Designing a minibinder against an actinomycete PIN domain protein

The target was a PIN domain-containing protein from Actinomycetes, and the binder was a helical miniprotein of 89 residues.

Target sequence: MIDPTTVVVFDVNVYLDDILGADGSWPLLPDVPPTTDNPAADAISLAFGGRFRLFASAHILRNVARVMRMAGQSEPIVEQFVSAIVEMCEFSGGGVIEPAERDHGVADYEDNAIVALAKDPSVDALIIVTSDHDLLDLGPARNGRLILRPHEFVFRVLTP

Starting binder: MRLKDIELTEETEEKLEKIIELLSEFGFDEEILYEFVSRLIRFVKYKHPGISNDEAVEIILEKIESLDDDQKEALKEAIERLRRRLRRR

Predicted structure:
């Protein structure tokens, strides 16, 4: 089901759990063990391995950078991570896209921005990966998109 | 010289050559192997913020030298995925 042409979007929390959380399996060159303590880190490693096409947005990058700065990371390190996310998306055959629509004054803006990116015609993602319960509660089959937890996503990538 | 936008010391260039030699047994064009190693360096630096390109190359060499047969096959498949993406043009 998941192959190198599959279009995927990661929620901000996937990047943050990888960057700020416990180390996942390293190196994931070029595979991921079936399970680790940090499935977000495994999902990121699979993206670097070219298992699917990953898209991100300026909103995602700004929020990753903002939280990293709040956690005390130096500006050169923050810039290195943001640059690496951009490169990873491009390596995968995806990219960084600015969705045409943005919500105004919505309390759960980050979740809306993720849906907006996935729905953008130039992206049209099959899968959204997130740990956010509000997104997960929208249902995995709504409008033909899967909304998966990181560990569910990793399992599907590794299962032929 | 062969890695795009990645500078290495002369001492580390020998380690890069060893990496390429180890990967050459898979039968890919050298250009593909250098592109793949460039991506590995970026991944390692992503996972280890603040390390140099030279340090990343050392980590990659040590890892490649330690791979078992299943890991080598998975590595070959990753390089093949890269080759297919580059040849779509």
């Amino acid at each position: 089901m998941i192959d190198p042409t599959t279009v995927v979007v990661f929620d901000v929390n996937v990047y943050l759990d990888d960057i700020l959380g416990a180390d996942g399996s390293w190196p994931l060159l070029p595979d991921v063990p079936p399970t680790t303590d940090n499935p977000a880190a495994d999902a990121i490693s699979l993206a670097f391995g070219g298992r699917f096409r990953l898209f991100a947005s300026a909103h995602i990058l700004r929020n990753v950078a903002r939280v990293m700065r709040m956690a005390g990371q130096s500006e050169p390190i923050v810039e290195q991570f943001v640059s690496a996310i951009v490169e990873m998306c491009e390596f995968s055959g995806g990219g960084v896209i600015e969705p045409a629509e943005r919500d105004h004054g919505v309390a759960d803006y980050e979740d809306n921005a993720i849906v907006a990116l996935a729905k953008d015609p130039s992206v049209d993602a099959l899968i959204i990966v997130t740990s956010d319960h509000d997104l997960l509660d929208l249902g995995p089959a709504r409008n033909g998109r899967l909304i998966l937890r990181p560990h569910e996503f990793v399992f599907r990538v590794l299962t032929p | 010289m062969r890695l795009k936008d990645i500078e290495l010391t002369e001492e580390t260039e020998e380690k890069l050559e060893k990496i390429i030699e180890l990967l050459s047994e898979f039968g890919f064009d050298e250009e593909i192997l250098y592109e793949f190693v460039s991506r590995l360096i970026r991944f390692v630096k992503y996972k280890h913020p603040g390390i140099s390109n030279d340090e990343a190359v050392e980590i990659i060499l040590e890892k490649i030298e330690s791979l078992d047969d299943d890991q080598k096959e998975a590595l070959k498949e990753a390089i093949e995925r890269l080759r297919r993406r580059l040849r779509r043009r």

The site lay largely on target helices, where hydrophobic I44, F48, F81 and F91 were accompanied by acidic D18 and E87. Target loops, including the stretch from W26 to D31, completed it. All structures and effects described here are model predictions, plausible but untested by experiment. Every mutation was made in the binder, starting from the current lead, the best design up to that point.

Trial 1 combined F43→L, V44→L and R85→Y. In helix 2, F43 had rested against target L29, S45 and F48, while V44 had no steady partner. In helix 4, R85 had hydrogen-bonded to the target backbone at P4, G50 and S92. The set was predicted to weaken binding. Y85 found backbone partners at target F91, S92 and G93, but L43 no longer reached L29, perhaps because leucine fills less space than an aromatic ring.

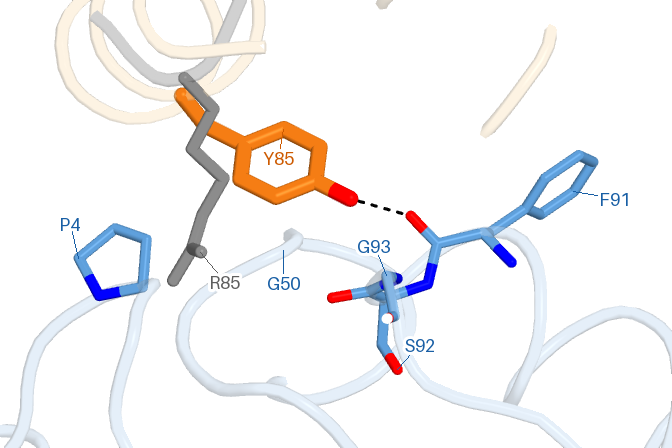
R85→Y near target P4, G50 and S92, with the old binder laid onto the new pose; the old side chain is gray, the new one orange and target residues blue. The close-ups each come from a single predicted structure, whose polar contacts are dashed; the text goes by what most predictions agree on, which may be fewer bonds.

Trial 2 made H48→F, K63→L and R85→T. Of the original residues, only R85 had engaged the target steadily. The variant was inferior by the score. L63 met target W26 and L29, but T85 only grazed G50, probably too short to replace arginine's hydrogen bonds.

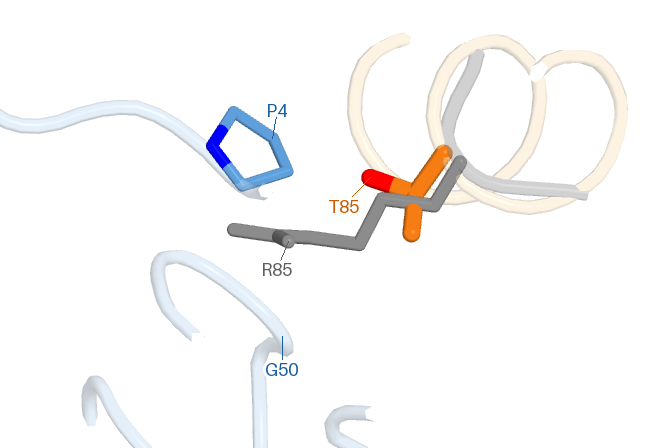
R85→T beside target P4 and G50, with the old binder laid onto the new pose.

Trial 3 tested K63→A alone, removing a helix 3 lysine with no lasting target contact. Predicted binding was essentially unchanged, and the starting design remained the current lead. A63 touched target L28, apparently to little effect.

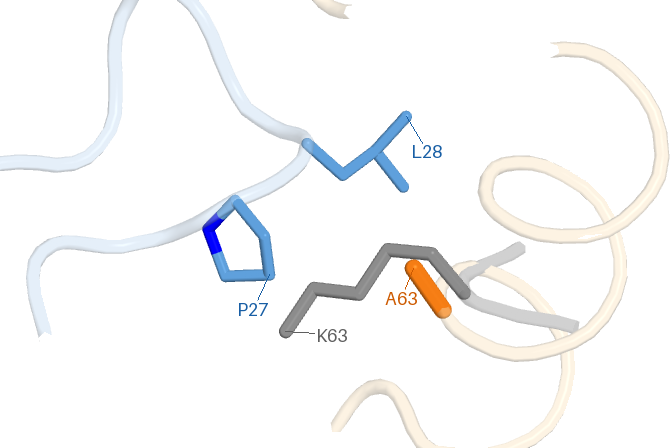
K63→A beside target P27 and L28.

Trial 4 joined Y46→L, R81→S and R85→Y. Y46 had lain among target I44, F48, F81 and A84 and hydrogen-bonded to D18, while both arginines had bonded to target backbone, R81 at G49. This was expected to be a far weaker binder. The model could not place it reliably, so any cause is speculative, though losing a well-enclosed ring together with both arginines could have been too much.

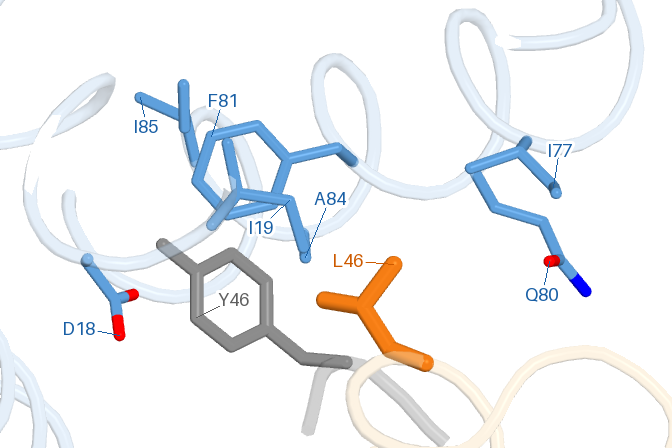
Y46→L among target D18, I19, F81 and A84.

Trial 5 introduced R39→F, F43→V and R85→T. R39 had leaned on target F91 and bonded to its backbone, F43 had covered target L29, S45 and F48, and R85 had held the backbone around target S92. The combination was predicted to destabilize the complex severely. No dependable binding mode emerged, possibly because hydrogen bonding and aromatic packing were reduced together.

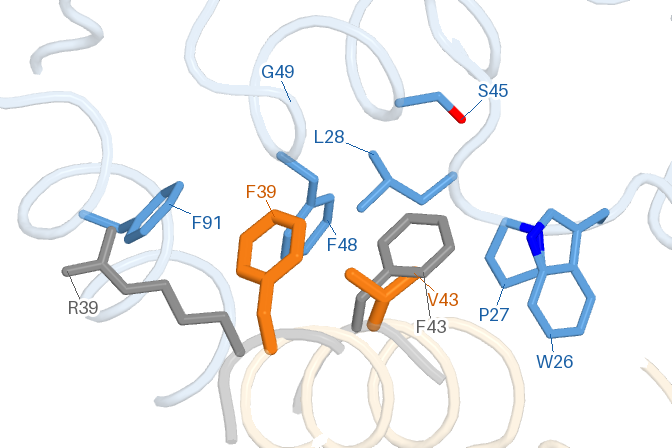
F43→V and R39→F with target S45, F48 and F91.

Trial 6 comprised L40→P, F43→M and A74→K. L40 and F43 had shared target L29, and A74 had brushed D31. The mutations were expected to hurt. P40 met target L29 and P30, M43 lay against P27 and F48, and K74 reached V32, while R85 lost backbone bonds. Proline may have strained helix 2, although the missing ring at 43 could also have mattered.

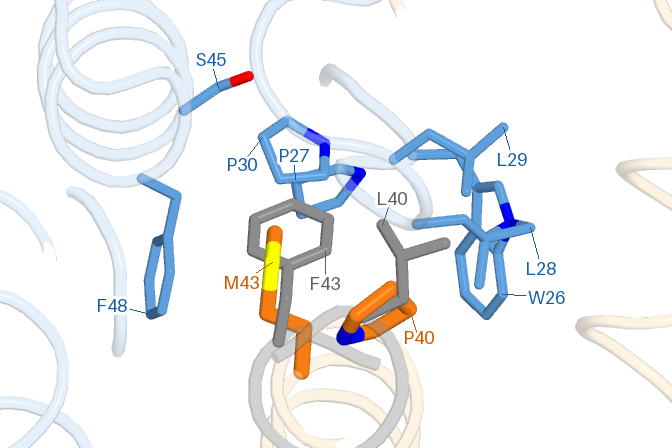
F43→M and L40→P beside target P27, L29, P30 and F48.

Trial 7 changed helix 2 with S38→R, R39→K and R42→Y. S38 had lacked a partner, R39 had engaged target F91, and R42 had touched F91 and formed a salt bridge with E87. The trio was predicted to strengthen binding and became the current lead. R38 took over the salt bridge, K39 bonded to the backbone of target F48, and Y42 spread across S83, A84 and E87. Moving the charge seemingly made room for a ring without sacrificing the ion pair, though no mutation was tested separately.

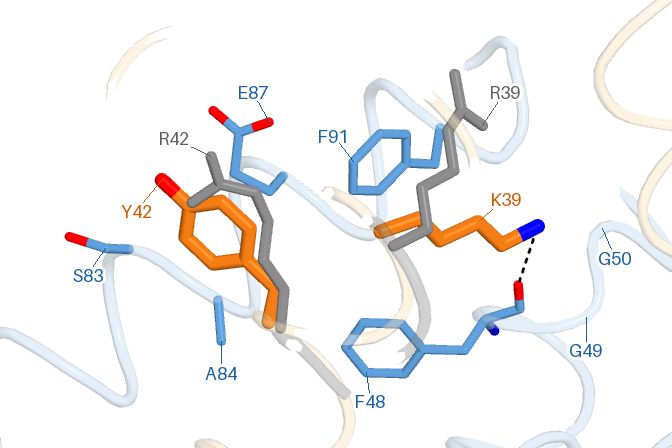
R42→Y and R39→K with target F48, A84, E87 and F91.

Trial 8 applied L40→V, R81→T and R88→L. L40 had touched target L29, R81 now paired with D31 and bonded to the G49 backbone, and R88 skimmed T5. The result was far inferior by the score, and its placement was uncertain. Removing the R81 salt bridge may have contributed, as may putting β-branched residues into helices.

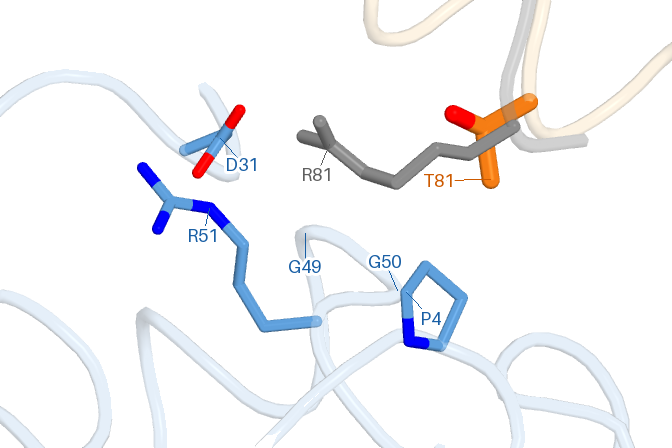
R81→T near target D31, G49 and R51.

Trial 9 isolated R81→M. Besides engaging target D31 and G49, the arginine had sat close to the like charge of target R51. The mutation was predicted to destabilize the complex. Methionine kept contact with R51 but formed neither polar bond, suggesting that those bonds outweighed the repulsion.

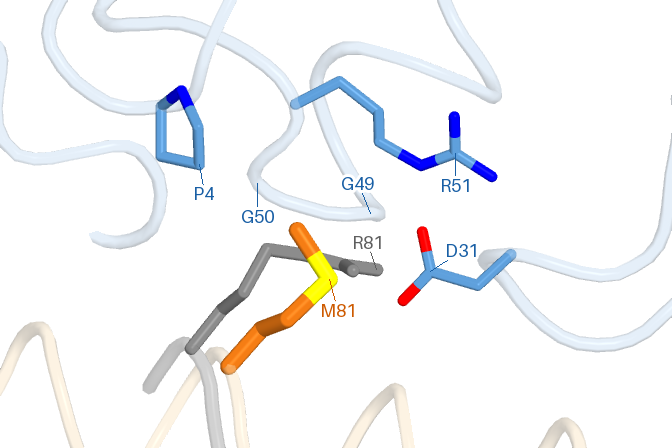
R81→M beside target D31, G49 and R51.

Trial 10 brought together Y42→R, P49→V and R85→L. Y42 had covered target S83, A84 and E87, the loop residue P49 had touched F81, and R85 had bonded to the P4 and S92 backbone. A much weaker binder was expected. R42 paired with target E87 but left S83 and A84, V49 met I77 and F81, and L85 lay on F91 and S92 without hydrogen bonds. The new hydrophobic contacts probably could not repay the lost ring and backbone bonds.

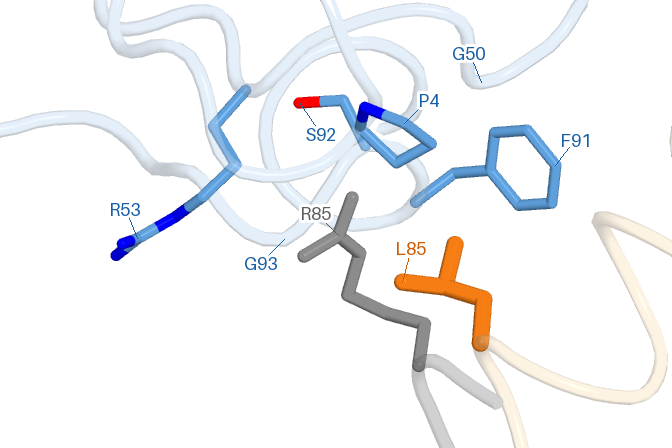
R85→L near target P4, F91 and S92.

Trial 11 made L40→Q, K47→E and P49→F. L40 and P49 had contacted target L29 and F81 respectively, and K47 had formed a salt bridge with D18. These changes were expected to hurt greatly. Q40 shifted to target P30 and F49 reached I19, while E47 placed a negative charge beside D18. Turning attraction into repulsion was a likely contributor.

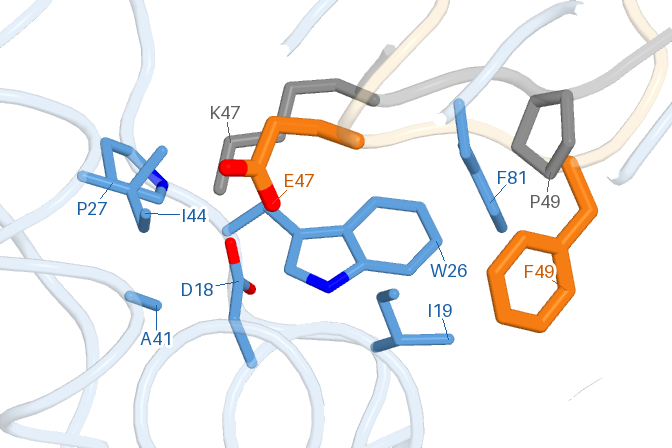
K47→E and P49→F with target D18, I19, W26 and F81.

Trial 12 made only K47→R, at the lysine paired with target D18. It was predicted to stabilize the complex and was carried forward. Arginine kept the salt bridge, lay against target W26, and hydrogen-bonded to S45 and the A41 backbone. Its flat guanidinium group, rich in hydrogen-bond donors, could apparently serve more partners than lysine's amine.

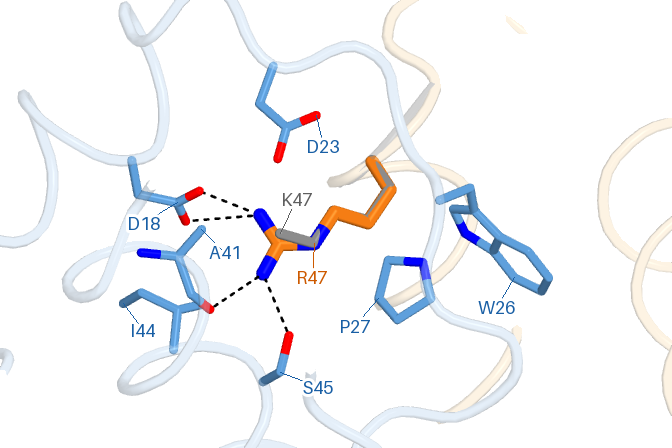
K47→R among target D18, W26, A41 and S45.

Trial 13 combined R38→K, F43→Y and R81→M. The arginines had paired with target E87 and D31 respectively, and F43 had touched L29, P30, S45 and F48. Binding was predicted to weaken sharply. Y43 added hydrogen bonds to target S45 and the P27 backbone, but both salt bridges vanished. Their loss was the likelier cause, since R81→M had already been unfavorable alone.

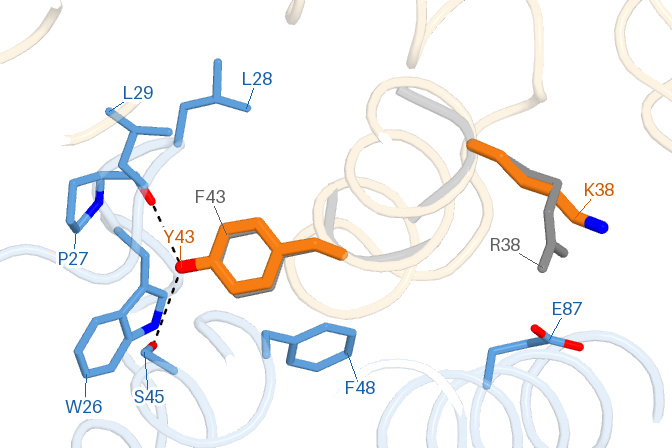
F43→Y and R38→K with target P27, S45, F48 and E87.

Trial 14 introduced R47→A, L75→G and R81→E. R47 had held target D18 and its surroundings, L75 had touched L29, and R81 had paired with D31. The design was far inferior by the score. The binder shifted, A47 and G75 had no steady partners, and E81 only skirted target P4 and G50. Lost salt bridges and a flexible glycine in helix 4 could each have played a part.

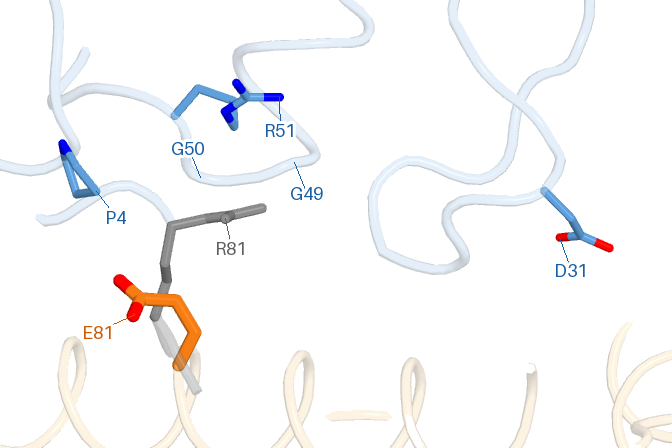
R81→E near target P4, D31 and G50.

Trial 15 tried E35→Y, F43→Y and Y46→F. E35 had no steady partner, F43 lay between target P30 and F48, and Y46 occupied the hydrophobic patch while bonding to D18. The set was expected to help and became the current lead. Y35 settled on target F91, Y43 bonded to the P27 backbone, and F46 kept the hydrophobic contacts without the D18 bond. The hydroxyl at 46 thus seemed dispensable, perhaps because R47 already engaged D18, but credit could not be divided among the mutations.

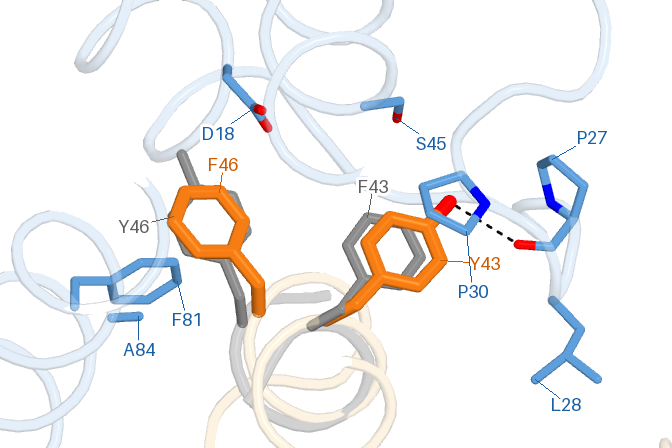
Y46→F and F43→Y with target D18, P27, F81 and A84.

Trial 16 tested K45→L in helix 2, where lysine had rested on target Q80 and bonded to it through the binder's backbone. The mutation was predicted to weaken binding greatly. Leucine retained both interactions, so the contacts did not explain the result.

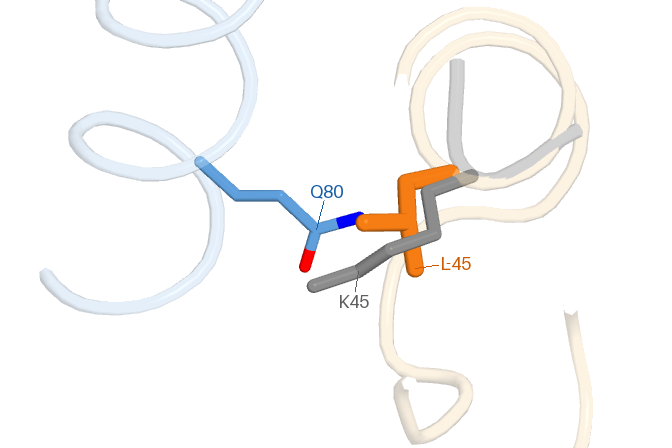
K45→L beside target Q80.

Trial 17 revisited K63→A, with the lysine now touching target L28. The variant was about level by the score and was not adopted. Alanine met target L28 and L29, again suggesting little need for lysine here.

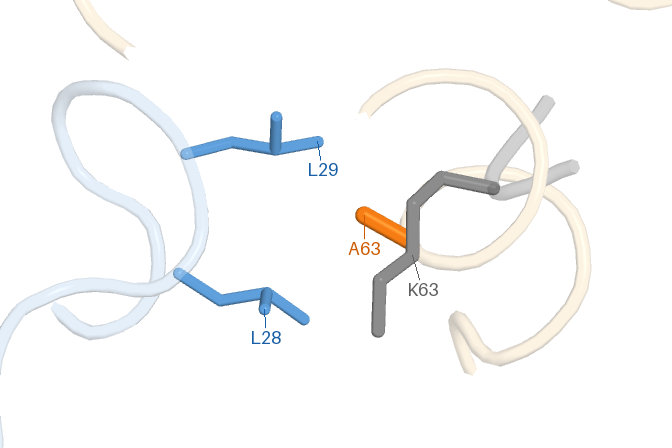
K63→A beside target L28 and L29.

Trial 18 made R88→E in a loop, where arginine had only brushed target T5. This was expected to be a much weaker binder. E88 had no steady partner. So faint a lost contact hardly accounted for the effect, although a negative charge may be unwelcome near this acidic target.

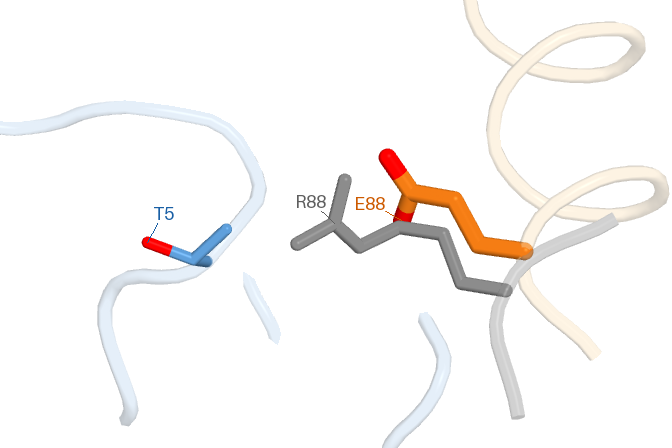
R88→E near target T5.

The best design was that of trial 15, far superior to the start by the score and with a confidently modelled interface. It carried E35→Y, S38→R, R39→K, R42→Y, F43→Y, Y46→F and K47→R.

Final binder: MRLKDIELTEETEEKLEKIIELLSEFGFDEEILYYFVRKLIYYVKFRHPGISNDEAVEIILEKIESLDDDQKEALKEAIERLRRRLRRR

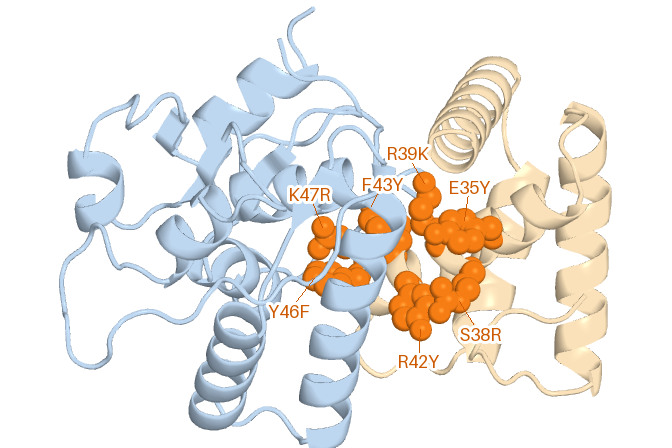
The final complex, with the target pale blue, the binder pale orange and side chains differing from the start as orange spheres.

The predictions favored an aromatic face on binder helix 2, with F46 against target I19, I44, F48, F81 and A84, Y43 between F48 and the P27 loop, Y42 over A84 and E87, and Y35 on F91. Around it they favored long, positive side chains: R47 for target D18, R38 for E87, R81 for D31, and K39 and R85 for exposed backbone. Single mutations supported arginine at 47 and 81 most directly, and favored keeping K45 and R88 for reasons that remained unclear, while position 63 tolerated alanine. The predictions argued against acidic replacements for the basic interface residues and, on the weaker evidence of combined mutations, against non-aromatic residues at 43 and 46, replacing R85, or putting proline or glycine into the contacting helices.